Scientist: The target is a STAS/SEC14 domain-containing protein from unclassified Colwellia.

Target sequence: MKHQLSFATVNVLSDGIAEIIITEGIEVSMEMLDEFDAFLSQHLSDHFALLINKVHSYNYTFEAKMTMASHENLIAIAVIVYKEADKKIINDVMALRAIDDWNLKTFSALELGWQQGYDWLQTELDLLVI

Starting minibinder: SRRRRRRRYDYLDPEAQEEFTAEYLELAAEYLELKRSGASIEDIAEVLKKLVKLFKRYFPLKFKRAMKRFKIQLKKIGASGEELKYLDYF

The predicted pose of the binder on its target:
Amino acid sequence: MKHQLSFATVNVLSDGIAEIIITEGIEVSMEMLDEFDAFLSQHLSDHFALLINKVHSYNYTFEAKMTMASHENLIAIAVIVYKEADKKIINDVMALRAIDDWNLKTFSALELGWQQGYDWLQTELDLLVI
Amino acid sequence: SRRRRRRRYDYLDPEAQEEFTAEYLELAAEYLELKRSGASIEDIAEVLKKLVKLFKRYFPLKFKRAMKRFKIQLKKIGASGEELKYLDYF
């Protein structure tokens, strides 16, 4: 189910998996994170996973980098990367968030990464049902 | 241009970002090392106290929100109930 936010399109792909595609050129702010948090609370009820599709180029404010992906019920993050700049952004955020120990994997769009990422997220969610 | 009062969210200028990042990463690394080495709760609590003060200094407007999220993050990486209690105390 496709949903439109002010800064992104969010696709609820299955029970517990949401894909976010941020609009080209956006700088993600705390206001935008609050909008996304409200969406997640309304549409995803239990543990959930995120598929972050970096098809567009975007940045984060410093405050957003420190705040994002902190949900108690967020269990896994798949990041679909398209270029080296995507990897650098991810590495910079992970260094800043050193304590978080996110369950995060990157997948290359050039190697069927979208499907691999989705399948991995489904596996992570299925493990929790057991 | 003149700075405006921010009522909803904290803002860190580039110097503050660099200062926060350096202190945060140093303290985070110290926390992780103390946990890995089986350090006493007293040593861990001292580092947690410094982290709380750091968040209060740089995120004063949204301090309660920052601490709620930090507590969740620590819980996810295995912080003990006693460690989490120190976060509430400070």

All structures and binding outcomes here are computational predictions, and none has been measured.

Can I order Gln17Phe+Thr21Glu in the binder without worrying about losing binding?

Colleague: No, predicted binding drops sharply. In the binder's first helix, Gln17 packs against target Phe62 and Thr21 against target Leu96. The variant has no reliable pose. A charge beside leucine may be costly, but either change could be responsible.

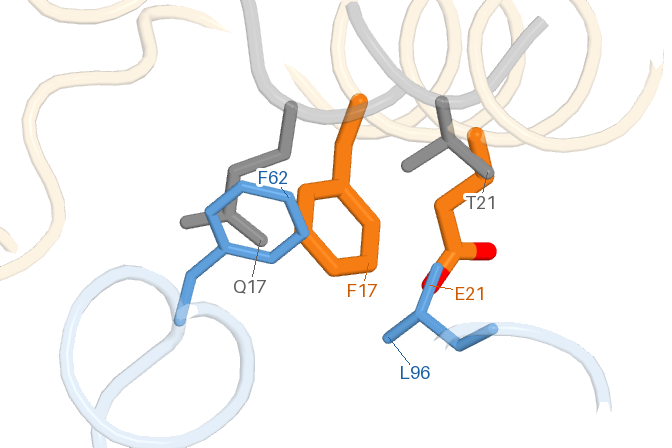
Gln17Phe+Thr21Glu near target Phe62 and Leu96, with old side chains gray, new ones orange and target residues blue. In every panel, a dashed line is a polar contact in that particular model; the description keeps to bonds found in a majority of the models.

Scientist: Say we engineer in Tyr24Ile+Phe59Tyr. Gain, loss, or no real change?

Colleague: A large predicted loss. Binder Tyr24 and the loop residue Phe59 both rest on target Met66, and Phe59 also meets target Glu63. The variant cannot be placed confidently. Removing one ring and adding a hydroxyl to the other may spoil that nonpolar fit.

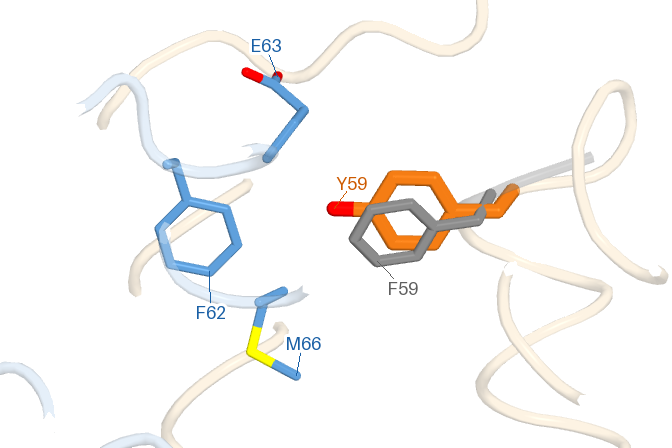
Phe59Tyr, laid onto the earlier pose, with target Phe62, Glu63 and Met66.

Scientist: Would it bind better or worse after Phe20Val+Leu25Ile?

Colleague: Much worse, by prediction. In the first helix, Phe20 spans target Phe62 and Met66, whereas the smaller valine reaches only Phe62. Ile25 keeps leucine's contact with target Leu96. Binder Tyr9 also loses its hold, so the disturbance seems to spread.

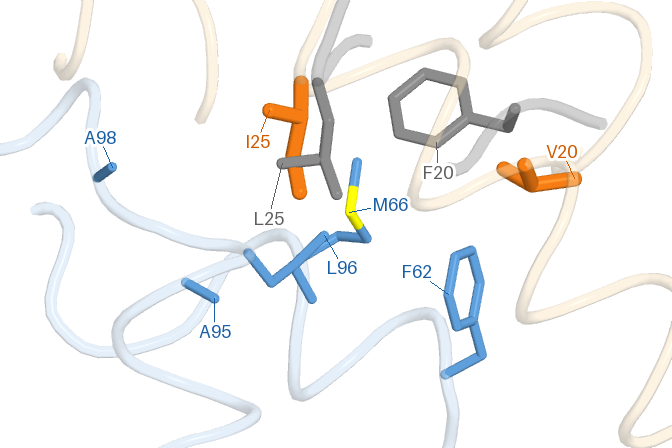
Phe20Val+Leu25Ile with target Phe62, Met66 and Leu96.

Scientist: Does Arg8Lys+Thr21Val improve binding?

Colleague: No, it is predicted to weaken it. Arg8 only grazes target Glu31, and lysine makes no lasting contact. Val21 adds target Phe62 to Leu96, but binder Phe59 leaves target Met66 and binder Arg69 loses a backbone hydrogen bond, which may outweigh the gain. The starting design remains the best so far.

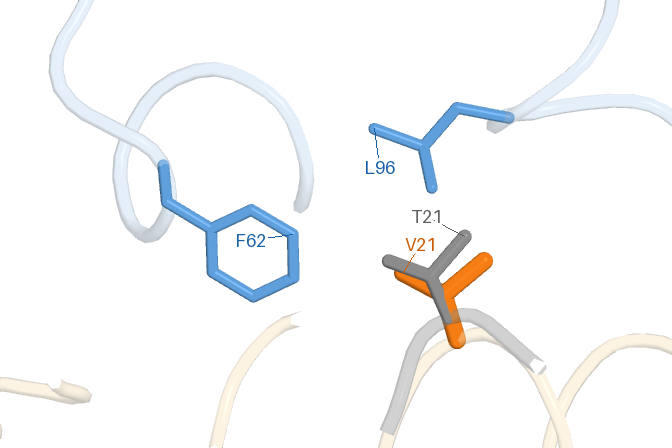
Thr21Val with target Phe62 and Leu96.

Scientist: Can I order Arg6Asn+Ser37Lys+Lys62Asn without losing binding?

Colleague: Yes, predicted binding improves, making this the best design so far. None of these positions, two in loops and one in the first helix, contacts the target steadily before or after. Binder Arg65 gains packing against target Met30, but the contacts offer little explanation.

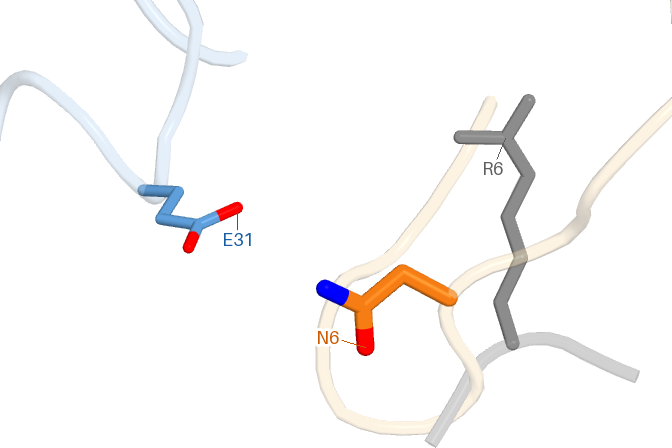
Arg6Asn near target Glu31, with the old binder laid onto the new pose.

Scientist: Say we add Asn62Met+Lys76Trp. Gain, loss, or no real change?

Colleague: No real change is predicted, so neither is kept. Lys76, in the third helix, hydrogen-bonds to the backbone of target His71 and Leu74. Tryptophan instead packs against target Ser70, Asp100 and Trp102, while binder Met62 reaches target Glu63. The new packing may just offset the lost bonds.

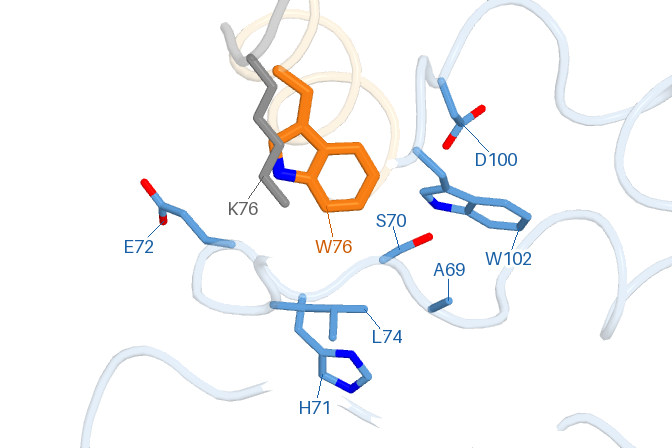
Lys76Trp with target Ser70, His71, Leu74, Asp100 and Trp102.

Scientist: Better or worse after Ile72Lys+Ile77Val?

Colleague: Far worse in the predictions. Lys72 packs against target Glu72 as isoleucine does, without forming a salt bridge, and the shorter Val77 hardly reaches target Ile99. Binder Lys75 and Lys76 lose their contacts with Glu72, suggesting this end of the third helix loosens.

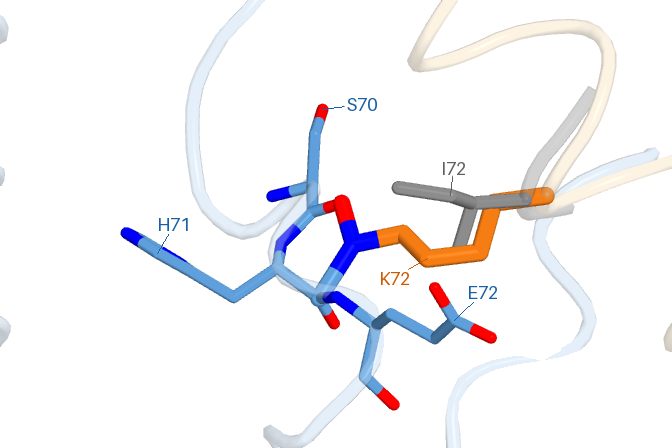
Ile72Lys with target Ser70, His71 and Glu72.

Scientist: Does Ser1Asn+Ala28Val+Ile77Leu improve binding?

Colleague: No, computed binding is worse. Position 1 stays out of contact, binder positions 28 and 77 both keep target Ile99, and Leu77 adds target Asp101. The contacts don't explain the loss, though the fit around Ile99 may be sensitive to shape.

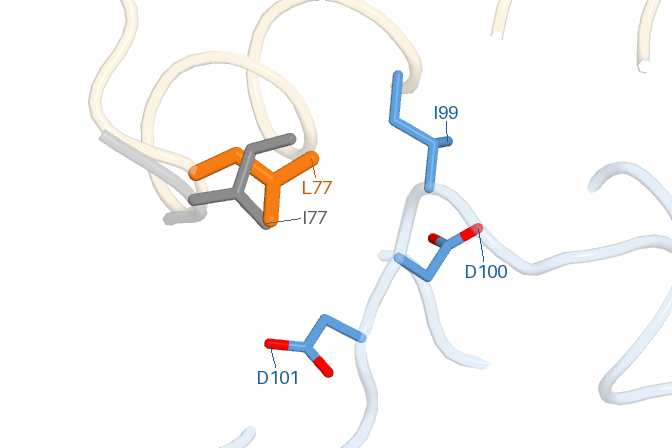
Ile77Leu with target Ile99, Asp100 and Asp101.

Scientist: Can I order Ile72Met+Lys75Tyr without losing binding?

Colleague: No, expect a steep drop. Met72 still packs against target Glu72, but neutral tyrosine cannot replace Lys75's salt bridge to it and makes no stable contact. Both rounds that lose this bridge fare badly, though both also replace binder Ile72.

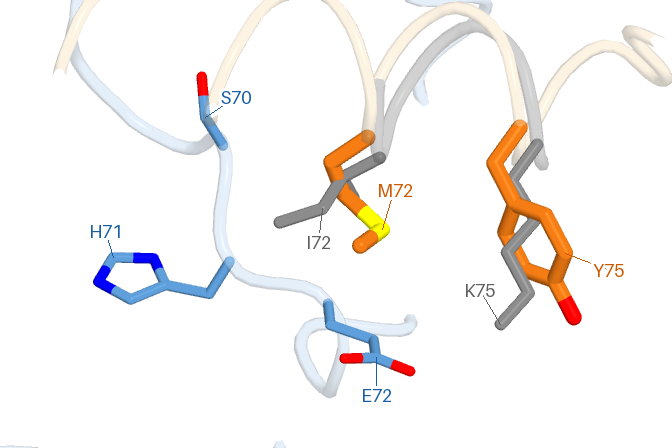
Ile72Met+Lys75Tyr with target Ser70, His71 and Glu72.

Scientist: Say we engineer in Ala66Gly+Met67Val. Which way does it go?

Colleague: A predicted gain, and this becomes the best design so far. Neither third-helix position holds the target before or after. However, binder Tyr24 now packs against target Leu96 and Ile99 and hydrogen-bonds to the Leu96 backbone, while a few other contacts fade. The helices may settle differently.

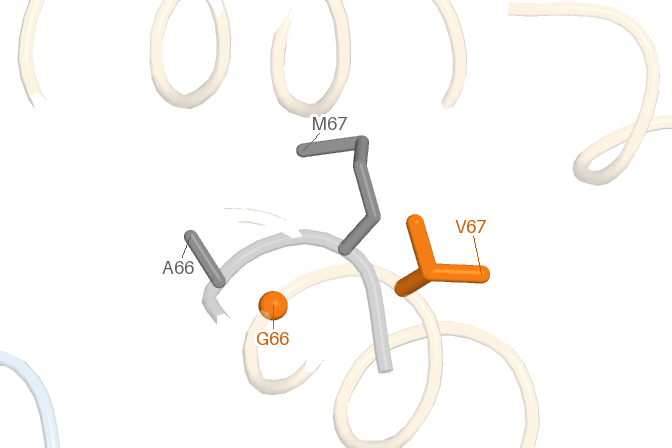
Ala66Gly+Met67Val, with no target residue close enough to draw.

Scientist: Better or worse after Tyr11Phe+Tyr24Gly+Arg65Lys?

Colleague: Worse, the predictions say. Position 11 only brushes target Glu63 either way. Lys65 preserves arginine's salt bridge to target Asp34 and adds one to Asp37. Gly24 gives up all of tyrosine's packing and its hydrogen bond, which seems the likeliest cost.

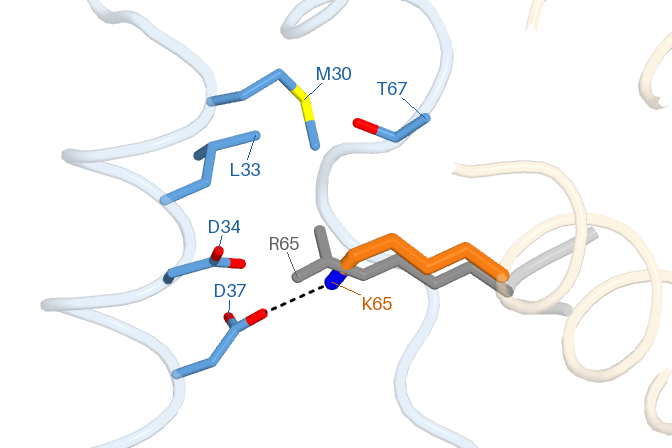
Arg65Lys with target Met30, Asp34, Asp37 and Thr67.

Scientist: Does Arg7Glu+Tyr31Phe improve binding?

Colleague: Yes, modelled binding improves, so this is now the best design so far. Loop position 7 has no steady contact either way. Phe31, in the first helix, packs against target Ile99 as tyrosine does. Shedding the hydroxyl may suit that nonpolar neighbor, but the charge reversal could also matter.

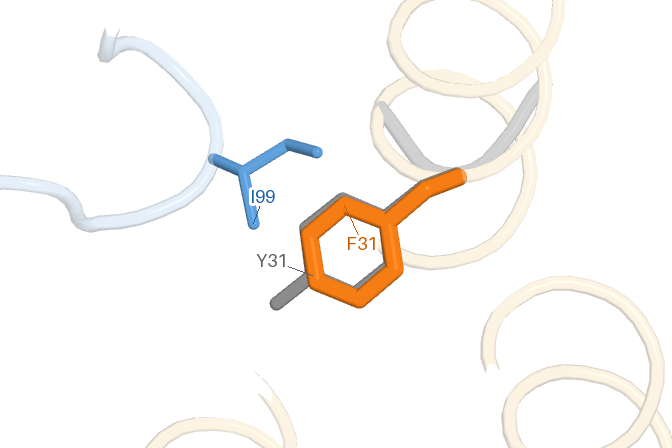
Tyr31Phe with target Ile99.

Scientist: Can I order Leu12Arg+Arg69Glu without losing binding?

Colleague: No, predicted binding falls a long way. Leu12 packs against target Phe62, and its backbone hydrogen-bonds to target Glu63. Arg12 does neither, and nearby binder Tyr9 lets go too. In the third helix, Glu69 turns arginine's salt bridge with target Asp100 into a likely repulsion.

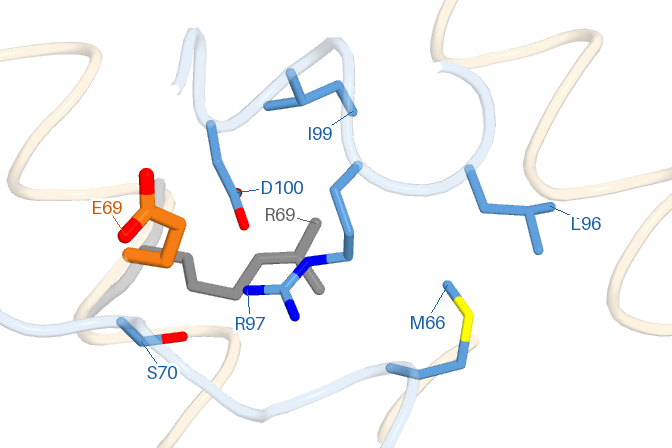
Arg69Glu with target Met66, Arg97 and Asp100.

Scientist: Say we engineer in Tyr9Leu+Leu12Ile+Phe70Met. Gain, loss, or neither?

Colleague: A heavy computed loss. Tyr9 lies against target Met30, Glu31 and Asp34 and hydrogen-bonds to Asp34. Leucine, with no ring or hydroxyl, keeps none of this. Ile12 retains target Phe62 but loses the backbone bond, and Met70 scarcely reaches target Ile99, where phenylalanine packs. Any of these could contribute.

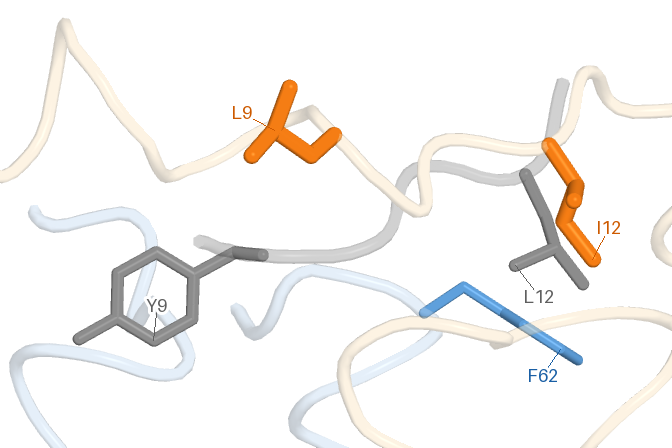
Tyr9Leu+Leu12Ile near target Phe62, with the old binder laid onto the new pose.

Scientist: Better or worse after Asn62Gln+Arg69Gln?

Colleague: Predicted to be worse. Position 62 packs against target Met30 either way. Gln69 hydrogen-bonds to target Asp100 but loses the salt bridge and the bond to target Met66's backbone. Arginine's reach and charge seem useful despite the like-charged target Arg97 nearby.

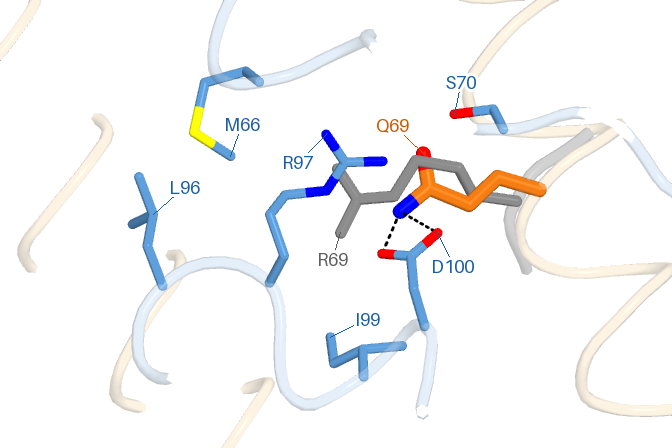
Arg69Gln with target Met66, Arg97 and Asp100.

Scientist: Does Leu12Arg+Phe55Leu improve binding?

Colleague: No, it is expected to bind much worse. Phe55, in the second helix, just skims target Met66, and leucine loses that contact. Arg12 again disengages, binder Tyr9 detaches, and the pose shifts. Both rounds with Arg12 suggest that leucine anchors this loop.

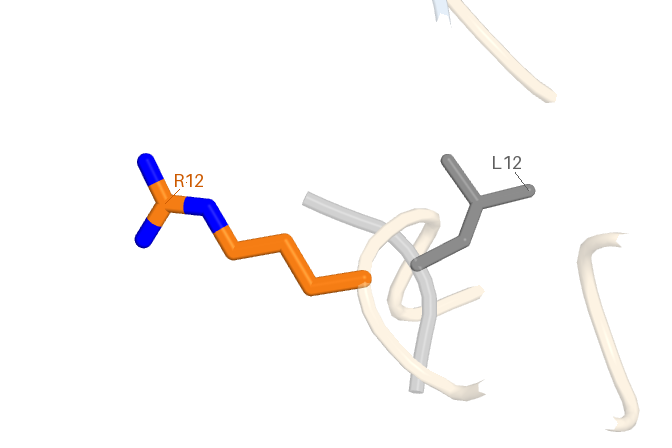
Leu12Arg, with the old binder laid onto the new pose and no target residue close enough to draw.

Scientist: Which design is best overall?

Colleague: The one carrying Arg6Asn+Arg7Glu+Tyr31Phe+Ser37Lys+Lys62Asn+Ala66Gly+Met67Val. It has a confidently modelled interface and is predicted to bind far better than the start.

Final sequence: SRRRRNERYDYLDPEAQEEFTAEYLELAAEFLELKRKGASIEDIAEVLKKLVKLFKRYFPLNFKRGVKRFKIQLKKIGASGEELKYLDYF

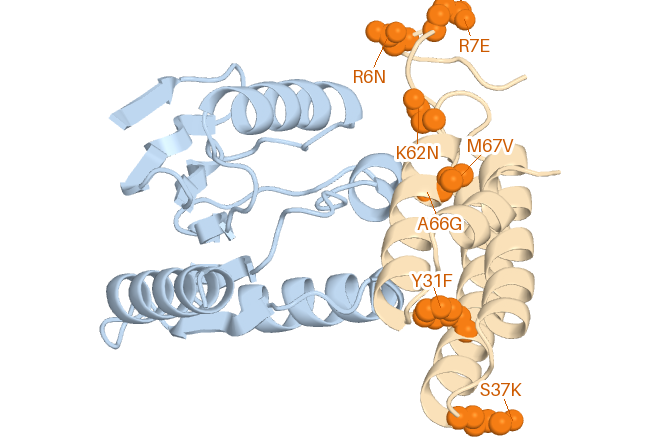
The final complex, with the target pale blue, the binder pale orange and changed side chains as orange spheres.

Scientist: So what does this target want from a binder?

Colleague: The predictions favor broad nonpolar coverage. Binder Leu12 and the rings of Phe20, Tyr24 and Phe59 cover the patch formed by target Phe62 and Met66. Binder Tyr24, Ala28, Phe31 and Phe70 surround target Ile99.

They also favor polar anchors: tyrosine at binder position 9 and a positive side chain at 65 for target Asp34, arginine at 69 for target Asp100, and lysine at 75, near Ile72, for target Glu72.

They argue against shrinking the interface rings, putting a charge at position 12, or removing the positive charges at 69 and 75, although changes come in groups and individual blame is inferred. The predicted gains leave those anchors intact and mostly alter positions with little direct target contact.